# Changing a nanobody against a Chlorobaculum nucleotidyltransferase

The surface this nanobody covers brings together both ends of its target, a nucleotidyltransferase family protein from Chlorobaculum. An N-terminal strand and a strand near the C-terminus lie beside short helices and loops, forming a hydrophobic patch with charged residues around its rim. Every structure and binding effect described here is computed, not measured.

Target sequence: MEIPLDMLRTICKECSVRKLSIVGSIARGDEGPESDVDLLVEFKRQGSPLRQYMETKKRFEKLFHRKVDLIERSAMRNKRFEASVLQDEKVIYEA

Starting nanobody: QVQLVESGGGLVQAGGSLRLSCAASGSISSFGAVGWYRQAPGKQRELVAVILNSGLRLYADSVEGRSTISSDNAKNTVYLQLSSLKPEDTAVYYCNAGPSRSSFPSEDGGYWGQGTQVTVSS

Computed backbone of the complex, before any changes:
């Protein structure tokens, strides 16, 4: 899978992303050609508006040409789920 | 300490091709990512391509369609194949590896090579 680096950076800047990571099957390298893209995001400001979240997700779906599951880092409240997500994390953007 | 050594640079005519190599003194699979930067005279250093240990590849627009990043874990080497070279591609090319399995290449961390000069004549 190949990603346009400049567009990735542009989306992150315009959507106020501080940190973006790939998680799940793509991070492990065991995805199929149609796998969803699981992203872990941290926005620069606490509590993104729903509109910003949905626009960010939509822009990444256009970039990756796949469905994106966008997980906010600040929204993870279950320690077991958080540990599972972080085990495979691969950072692809950090402001 | 991990050492990175770039090679494969040189003088080439416009339209030509080169393969750059970044050889590591340790296992490259233990890095989360390896990236190639370049710095042309009078310009800021720019990130041009990255390969993650998952096989995910990222390319800057300036080299999209004209470059392929790859790795050979048995040789502990990351390659950047450049084709359809233009005079604008003239630069010193550096590889960078983040210090941990989750690190992305950055100018303020990780391990750097000394660079290899690529010169493209018209």

Residues are numbered sequentially along each chain, without an antibody numbering scheme. In the starting model, the binder's CDR2 runs along the target's N-terminal strand, while CDR3 reaches the target's Val91 and Ile92. The binder's framework also takes part, with Leu47 against the target's Leu5 and Arg9, and Asp61 against its Asp6. Each trial alters the running best, which at first is the starting nanobody.

## Trial 1: Leu56→Phe

Leu56→Phe, in CDR2, underperforms the starting design in silico. The leucine nestles among the target's Met1, Ile3 and Ile22, whereas the variant cannot be placed reliably on the target. Phenylalanine is also hydrophobic, so the trouble may lie in fitting a larger, rigid ring.

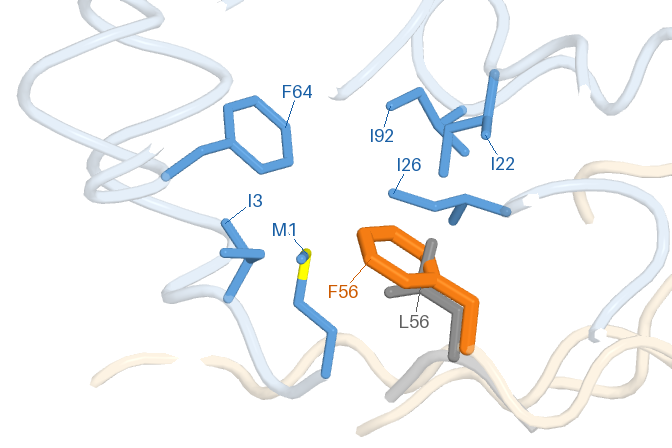
Leu56→Phe near the target's Met1, Ile3 and Ile22, with the old side chain in gray, the new one in orange and target residues in blue. In every panel, a dashed line is a polar contact in that particular model; only those that persist from model to model count as bonds in the text.

## Trial 2: Arg57→Phe

With Arg57→Phe, also in CDR2, predicted affinity is lower. The arginine's backbone hydrogen-bonds to that of the target's Met1 and Ile3, and its side chain forms a salt bridge with the target's Glu2. The variant yields no dependable model of the complex. A neutral ring is plausibly a poorer neighbor for this acidic edge.

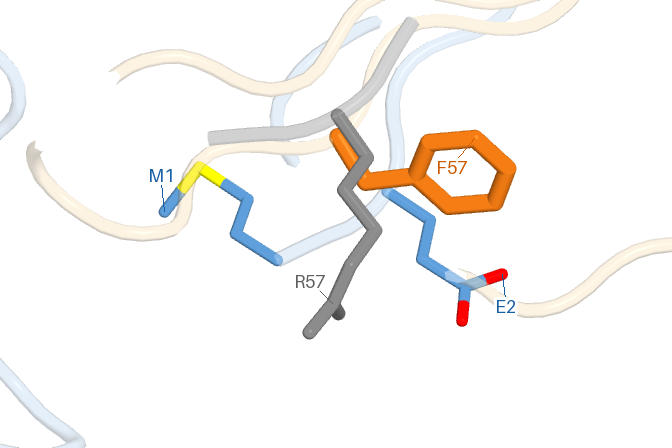
Arg57→Phe beside the target's Met1 and Glu2.

## Trial 3: Tyr59→Asn

Tyr59→Asn underperforms in silico. This CDR2 tyrosine rests against the target's Glu2 and continues the backbone pairing through the target's Ile3 and Leu5. With asparagine, the binding position becomes uncertain. Since asparagine has the same backbone groups, the missing ring is the likelier cause.

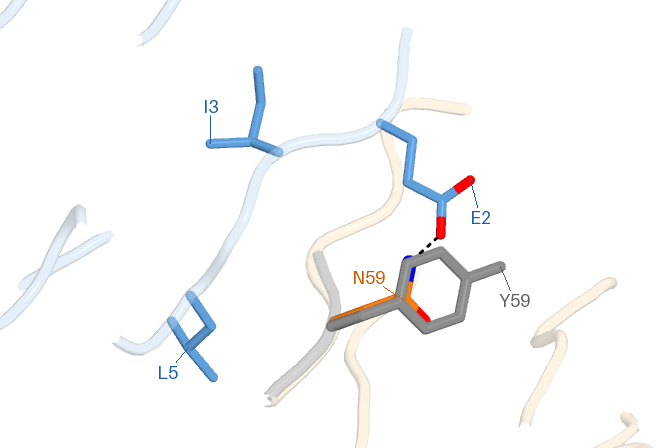
Tyr59→Asn alongside the target's Glu2, Ile3 and Leu5.

## Trial 4: Ser54→His/Ser102→Tyr

Predicted affinity drops with Ser54→His/Ser102→Tyr. In CDR2, Ser54 lies against the target's Ala27, and in CDR3, Ser102 only grazes the target's Glu89 and Val91. Both replacements add bulk, and the variant finds no convincing placement. Crowding is possible at either site, so the starting design remains the running best.

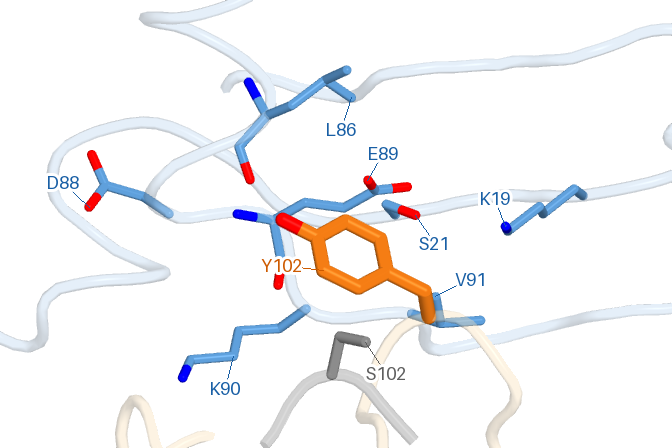
Ser102→Tyr near the target's Glu89, Lys90 and Val91, with the variant laid onto the earlier design's pose.

## Trial 5: Gly55→Arg

Gly55→Arg outperforms the starting design in silico and becomes the running best. The CDR2 glycine hardly reaches the target's Met1. Arginine makes a backbone hydrogen bond with that residue, lies against the target's Gly29, hydrogen-bonds to its backbone and forms a salt bridge with the target's Glu31. A long, positive side chain seems well suited to this acidic loop.

The binder's neighboring residues adjust too. Leu52 gains contact with the target's Ile92, Asn53 moves its hydrogen bond from the target's Lys90 to the backbone of Ala27, and Ser54 lets go of that alanine.

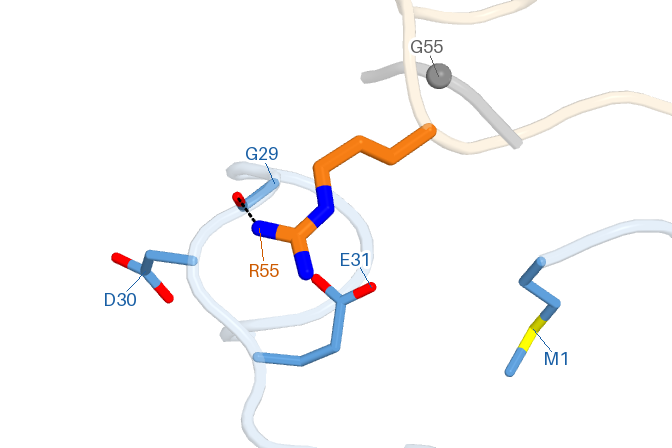
Gly55→Arg with the target's Met1, Gly29, Asp30 and Glu31.

## Trial 6: Leu56→Phe/Tyr59→Asn

Leu56→Phe/Tyr59→Asn has lower predicted affinity than the running best. This time the complex can be modelled, perhaps because the binder's Arg55 steadies it. Phe56 keeps the leucine's partners, which now include the target's Ile26, and also reaches the target's Phe64. Asn59 retains the backbone pairing and adds a hydrogen bond to the target's Glu2.

However, the binder's Asn53 loses its bond to the target's Ala27, and Arg55 loses hold of the target's Gly29. Local gains may be costing the rest of CDR2 its fit.

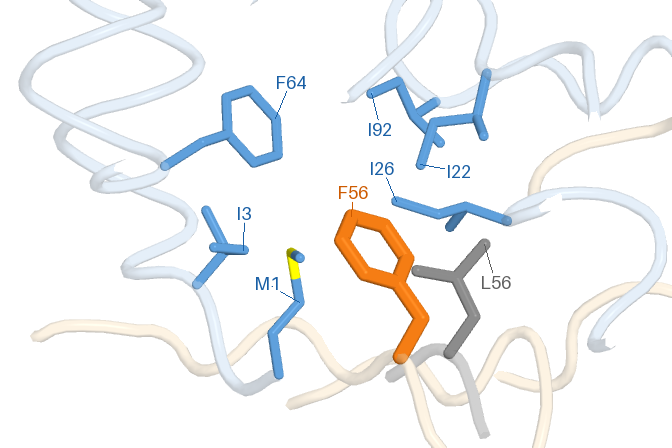
Leu56→Phe among the target's Met1, Ile3, Ile22, Ile26 and Phe64.

## Trial 7: Gly32→Gln

Gly32→Gln, in CDR1, underperforms by a wide margin in silico. The glycine has no lasting contact with the target, yet the variant has no trustworthy docked position. Contacts do not explain this result. The loop may need glycine's flexibility or small size.

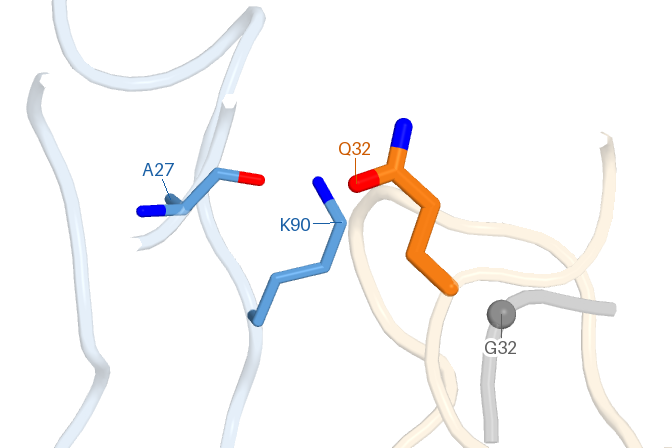
Gly32→Gln shown with the target's Ala27 and Lys90.

## Trial 8: Leu52→Glu/Leu56→Trp

For Leu52→Glu/Leu56→Trp, predicted affinity is far lower. The binder's Leu52, in CDR2, leans on the target's Lys90 and Ile92, while Leu56 occupies the hydrophobic patch around the target's Ile22 and Ile26. The variant's placement is unresolved. Glutamate could in principle pair with the lysine, but it would put a charge beside the isoleucine, and tryptophan may overfill the patch. Either change could be responsible.

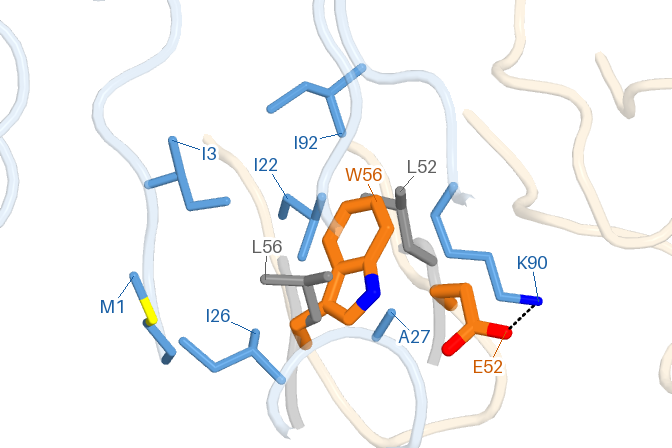
Leu52→Glu/Leu56→Trp near the target's Ile22, Ile26, Lys90 and Ile92.

## Trial 9: Leu52→Thr/Arg55→Gly

Leu52→Thr/Arg55→Gly heavily underperforms the running best in silico, and no reliable complex emerges. Glycine gives up the arginine's salt bridge to the target's Glu31, and threonine offers less hydrophobic surface to the target's Lys90 and Ile92. The starting design could be placed with Gly55, which suggests that shortening Leu52 adds to the loss.

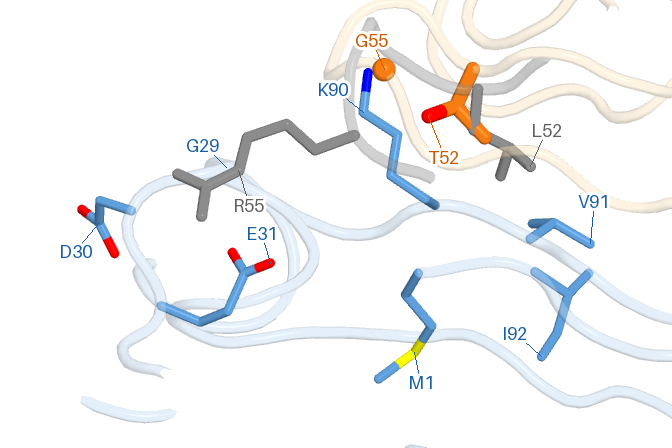
Leu52→Thr/Arg55→Gly near the target's Gly29, Glu31, Lys90 and Ile92, with the variant laid onto the earlier design's pose.

## Trial 10: Leu56→Ile/Ser102→Asn

Predicted affinity rises with Leu56→Ile/Ser102→Asn, and both changes are carried forward. Ile56 stays against the target's Ile22 and Ile26 but leaves its Met1 and Ile3. In the running best, Ser102 has a backbone hydrogen bond with the target's Val91, whereas Asn102 only brushes the target's Leu86, Glu89 and Val91. The binder's Arg55 also loses its hydrogen bond to the target's Gly29.

These thinner contacts do not account for the gain. Isoleucine's β-branched shape favors strand conformations and might steady CDR2, but neither change can be credited alone.

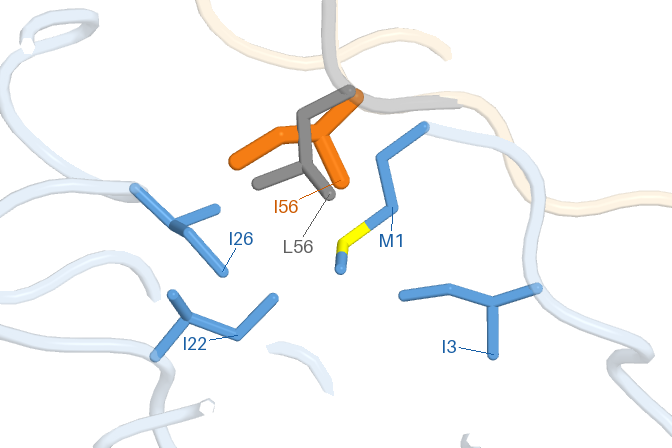
Leu56→Ile among the target's Met1, Ile3, Ile22 and Ile26.

## Trial 11: Ser103→Arg

Ser103→Arg, in CDR3, gives much lower predicted affinity. The serine has no steady partner, while arginine forms a salt bridge with the target's Glu94. The binder's Asn102 gains a hydrogen bond to the target's Lys90, and both Asn102 and Phe104 bond to the backbone of the target's Val91.

Meanwhile, Phe104 stops packing against that valine, and the binder's Leu52 parts from the target's Ile92. Exposed polar contacts compete with water, so they may be poor compensation for lost hydrophobic packing.

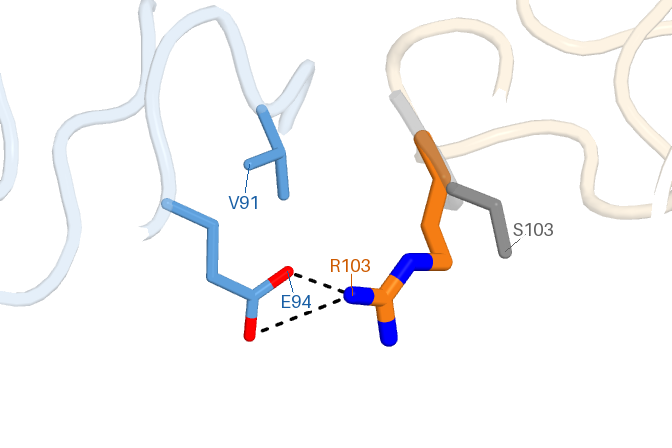
Ser103→Arg near the target's Val91 and Glu94.

## Trial 12: Phe104→Ser

Phe104→Ser underperforms severely in silico. This CDR3 phenylalanine covers the target's Val91 and Ile92, while serine touches only the valine. With no other contact changing, the likely explanation is that a small polar group leaves the hydrophobic isoleucine poorly covered.

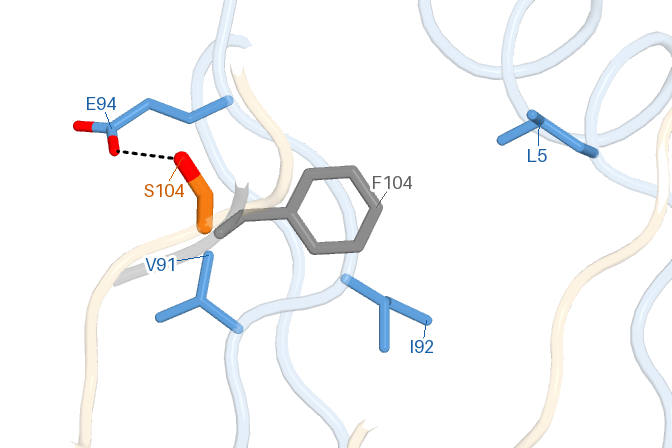
Phe104→Ser with the target's Leu5, Val91, Ile92 and Glu94.

## Trial 13: Asn53→Ser

Asn53→Ser raises predicted affinity and becomes the running best. The CDR2 asparagine hydrogen-bonds to the backbone of the target's Ala27, whereas serine makes no persistent contact. Elsewhere, the binder's Leu58, already against the target's Ile3 and Leu5, now reaches Ile92 as well. The smaller side chain may let CDR2 settle more closely onto the hydrophobic surface, outweighing the lost bond.

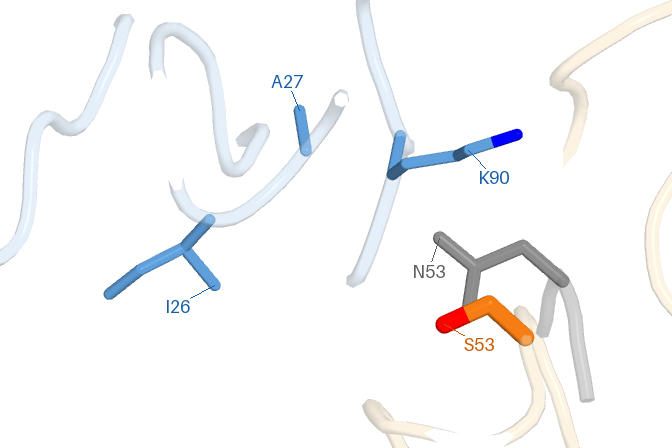
Asn53→Ser near the target's Ile26, Ala27 and Lys90.

## Trial 14: Ser103→Arg

Applied to the design carrying Ser53, Ser103→Arg underperforms in silico. Arginine again replaces an unengaged serine and pairs with the target's Glu94. The binder's Arg57 also recovers its salt bridge with the target's Glu2. No contact is lost, so the contacts leave this result unexplained, and the packing losses of trial 11 cannot be the whole story. Arginine may simply suit this loop less well than serine.

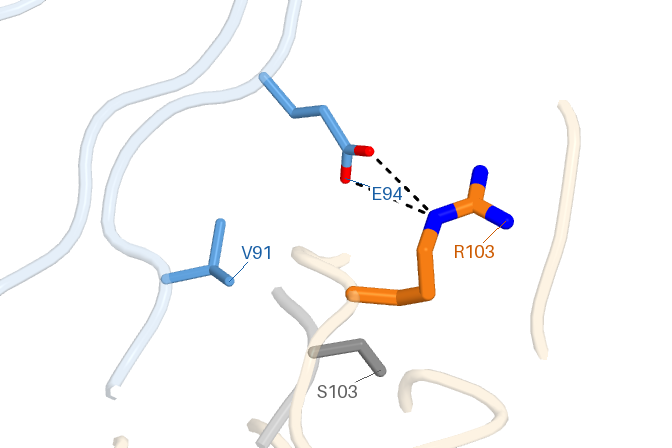
Ser103→Arg beside the target's Val91 and Glu94.

## Trial 15: Leu52→Ile

Leu52→Ile leaves predicted affinity about the same, and the running best keeps its leucine. Both side chains lie against the target's Lys90 and Ile92. The binder's Ser53 gains a hydrogen bond to that lysine, and Arg55 exchanges its salt bridge with the target's Glu31 for bonds to the backbone of Ile26 and Ala27. The binder's Ile56 and Leu58 lose contact with the target's Ile26 and Ile92, respectively. Gains and losses appear to cancel.

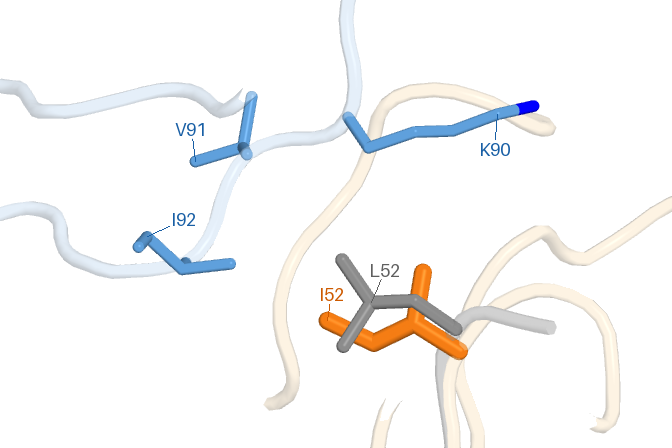
Leu52→Ile next to the target's Lys90, Val91 and Ile92.

## Trial 16: Arg101→Thr/Ser103→Arg

With Arg101→Thr/Ser103→Arg, predicted affinity is lower. In CDR3, Arg101 only skims the target's Gln87, and threonine makes no steady contact. Arg103 once more bridges to the target's Glu94. Moving the positive charge along the loop therefore does not rescue Arg103, and the threonine's own effect remains unclear.

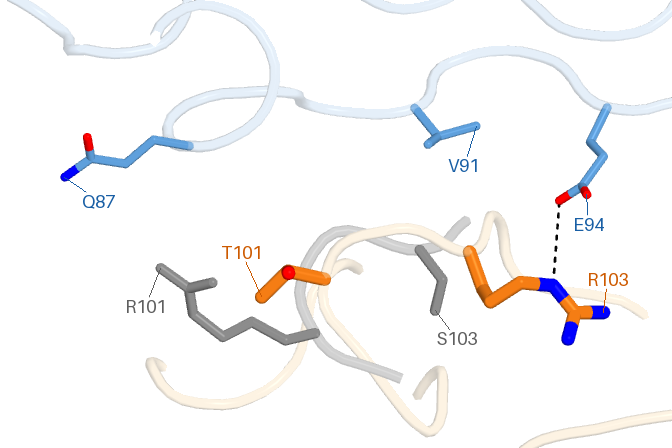
Arg101→Thr/Ser103→Arg with the target's Gln87, Val91 and Glu94.

## Trial 17: Arg57→Phe/Tyr59→Trp

The running best outperforms the Arg57→Phe/Tyr59→Trp variant in silico. Both new residues preserve the backbone bonds to the target's Met1, Ile3 and Leu5, and Trp59 rests on the target's Glu2 as tyrosine does. The contacts reveal no cause. Arg57 has no steady salt bridge in the running best, though its charge may still help near the glutamate, which would fit trial 2.

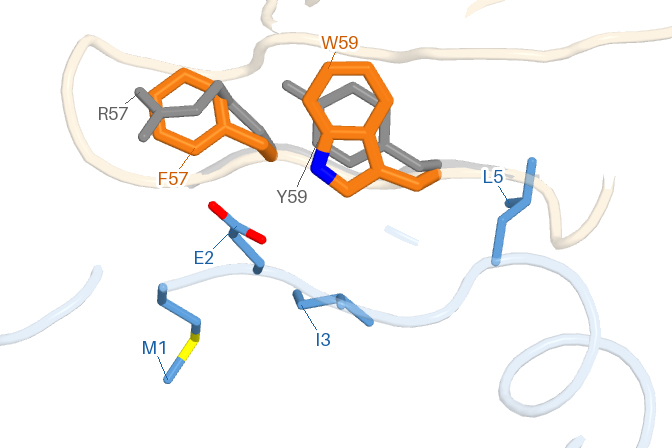
Arg57→Phe/Tyr59→Trp along the target's Met1, Glu2, Ile3 and Leu5.

## Trial 18: Arg55→Gln/Arg57→His

Arg55→Gln/Arg57→His lowers predicted affinity. Both positions keep their backbone bonds to the target's N-terminal strand. Gln55, however, lacks the arginine's contact with the target's Gly29 and its salt bridge to Glu31, and the binder's Leu58 slips off the target's Ile92. Removing positive charge beside an acidic rim is a plausible cause, although the two changes cannot be separated.

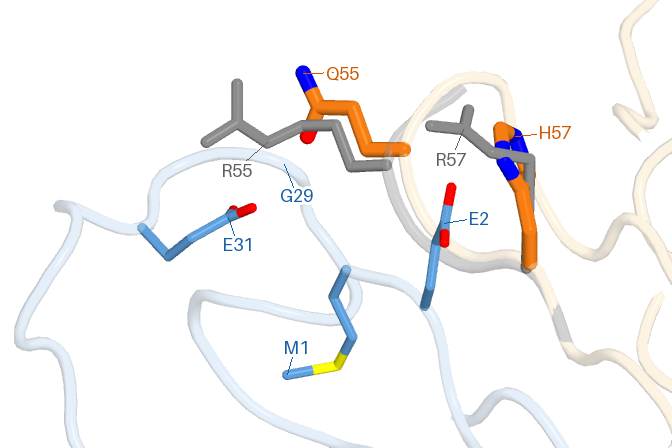
Arg55→Gln/Arg57→His near the target's Met1, Glu2, Gly29 and Glu31.

## The final design

The overall best is the design from trial 13, carrying Asn53→Ser/Gly55→Arg/Leu56→Ile/Ser102→Asn. Its predicted affinity is far higher than that of the starting nanobody, and its interface is modelled with confidence. In this model, the binder's Asn102 is well engaged, lying against the target's Glu89 and hydrogen-bonding to the backbone of the target's Gln87, Glu89 and Val91.

Final sequence: QVQLVESGGGLVQAGGSLRLSCAASGSISSFGAVGWYRQAPGKQRELVAVILSSRIRLYADSVEGRSTISSDNAKNTVYLQLSSLKPEDTAVYYCNAGPSRNSFPSEDGGYWGQGTQVTVSS

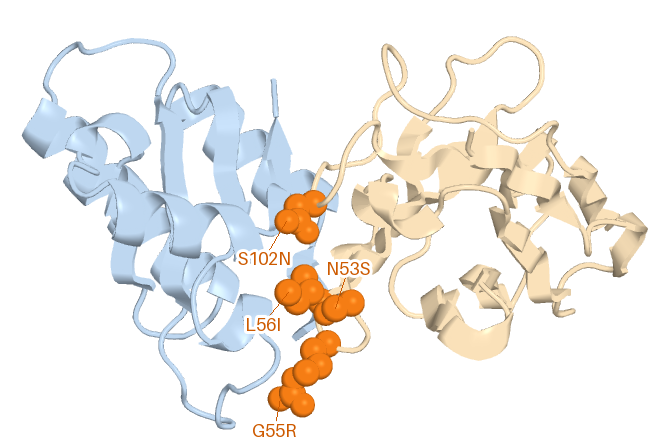
The whole final complex, with the target in pale blue, the binder in pale orange and the side chains that differ from the start as orange spheres.

## What this target wants from a binder

The predictions favor a CDR2 whose backbone pairs with the target's Met1, Ile3 and Leu5 through binder positions 55, 57 and 59. Side chains matter there too: arginine at 55 to reach the target's Glu31, and arginine at 57 and tyrosine at 59 near its Glu2.

They also favor well-fitted hydrophobic cover. The binder's Phe104, Leu58 and a leucine or isoleucine at 52 converge on the target's Ile92, while a medium-sized aliphatic residue at 56 meets the target's Ile22 and Ile26. Framework Leu47 and Asp61 remain at the interface but are untested. Around this core, the preferred binder residues are small: Gly32, Ser53 and Ser103, along with Asn102, which is favored only as part of a pair.

The designs with lower predicted affinity suggest avoiding aromatic rings at binder position 56, a small polar residue at 104, glutamine at 32 and arginine at 103. Polar residues at 52 also look risky, though they appear only alongside other changes. On this surface, the predictions do not reliably reward an extra salt bridge or hydrogen bond, so each one needs to be weighed against the fit of the whole interface.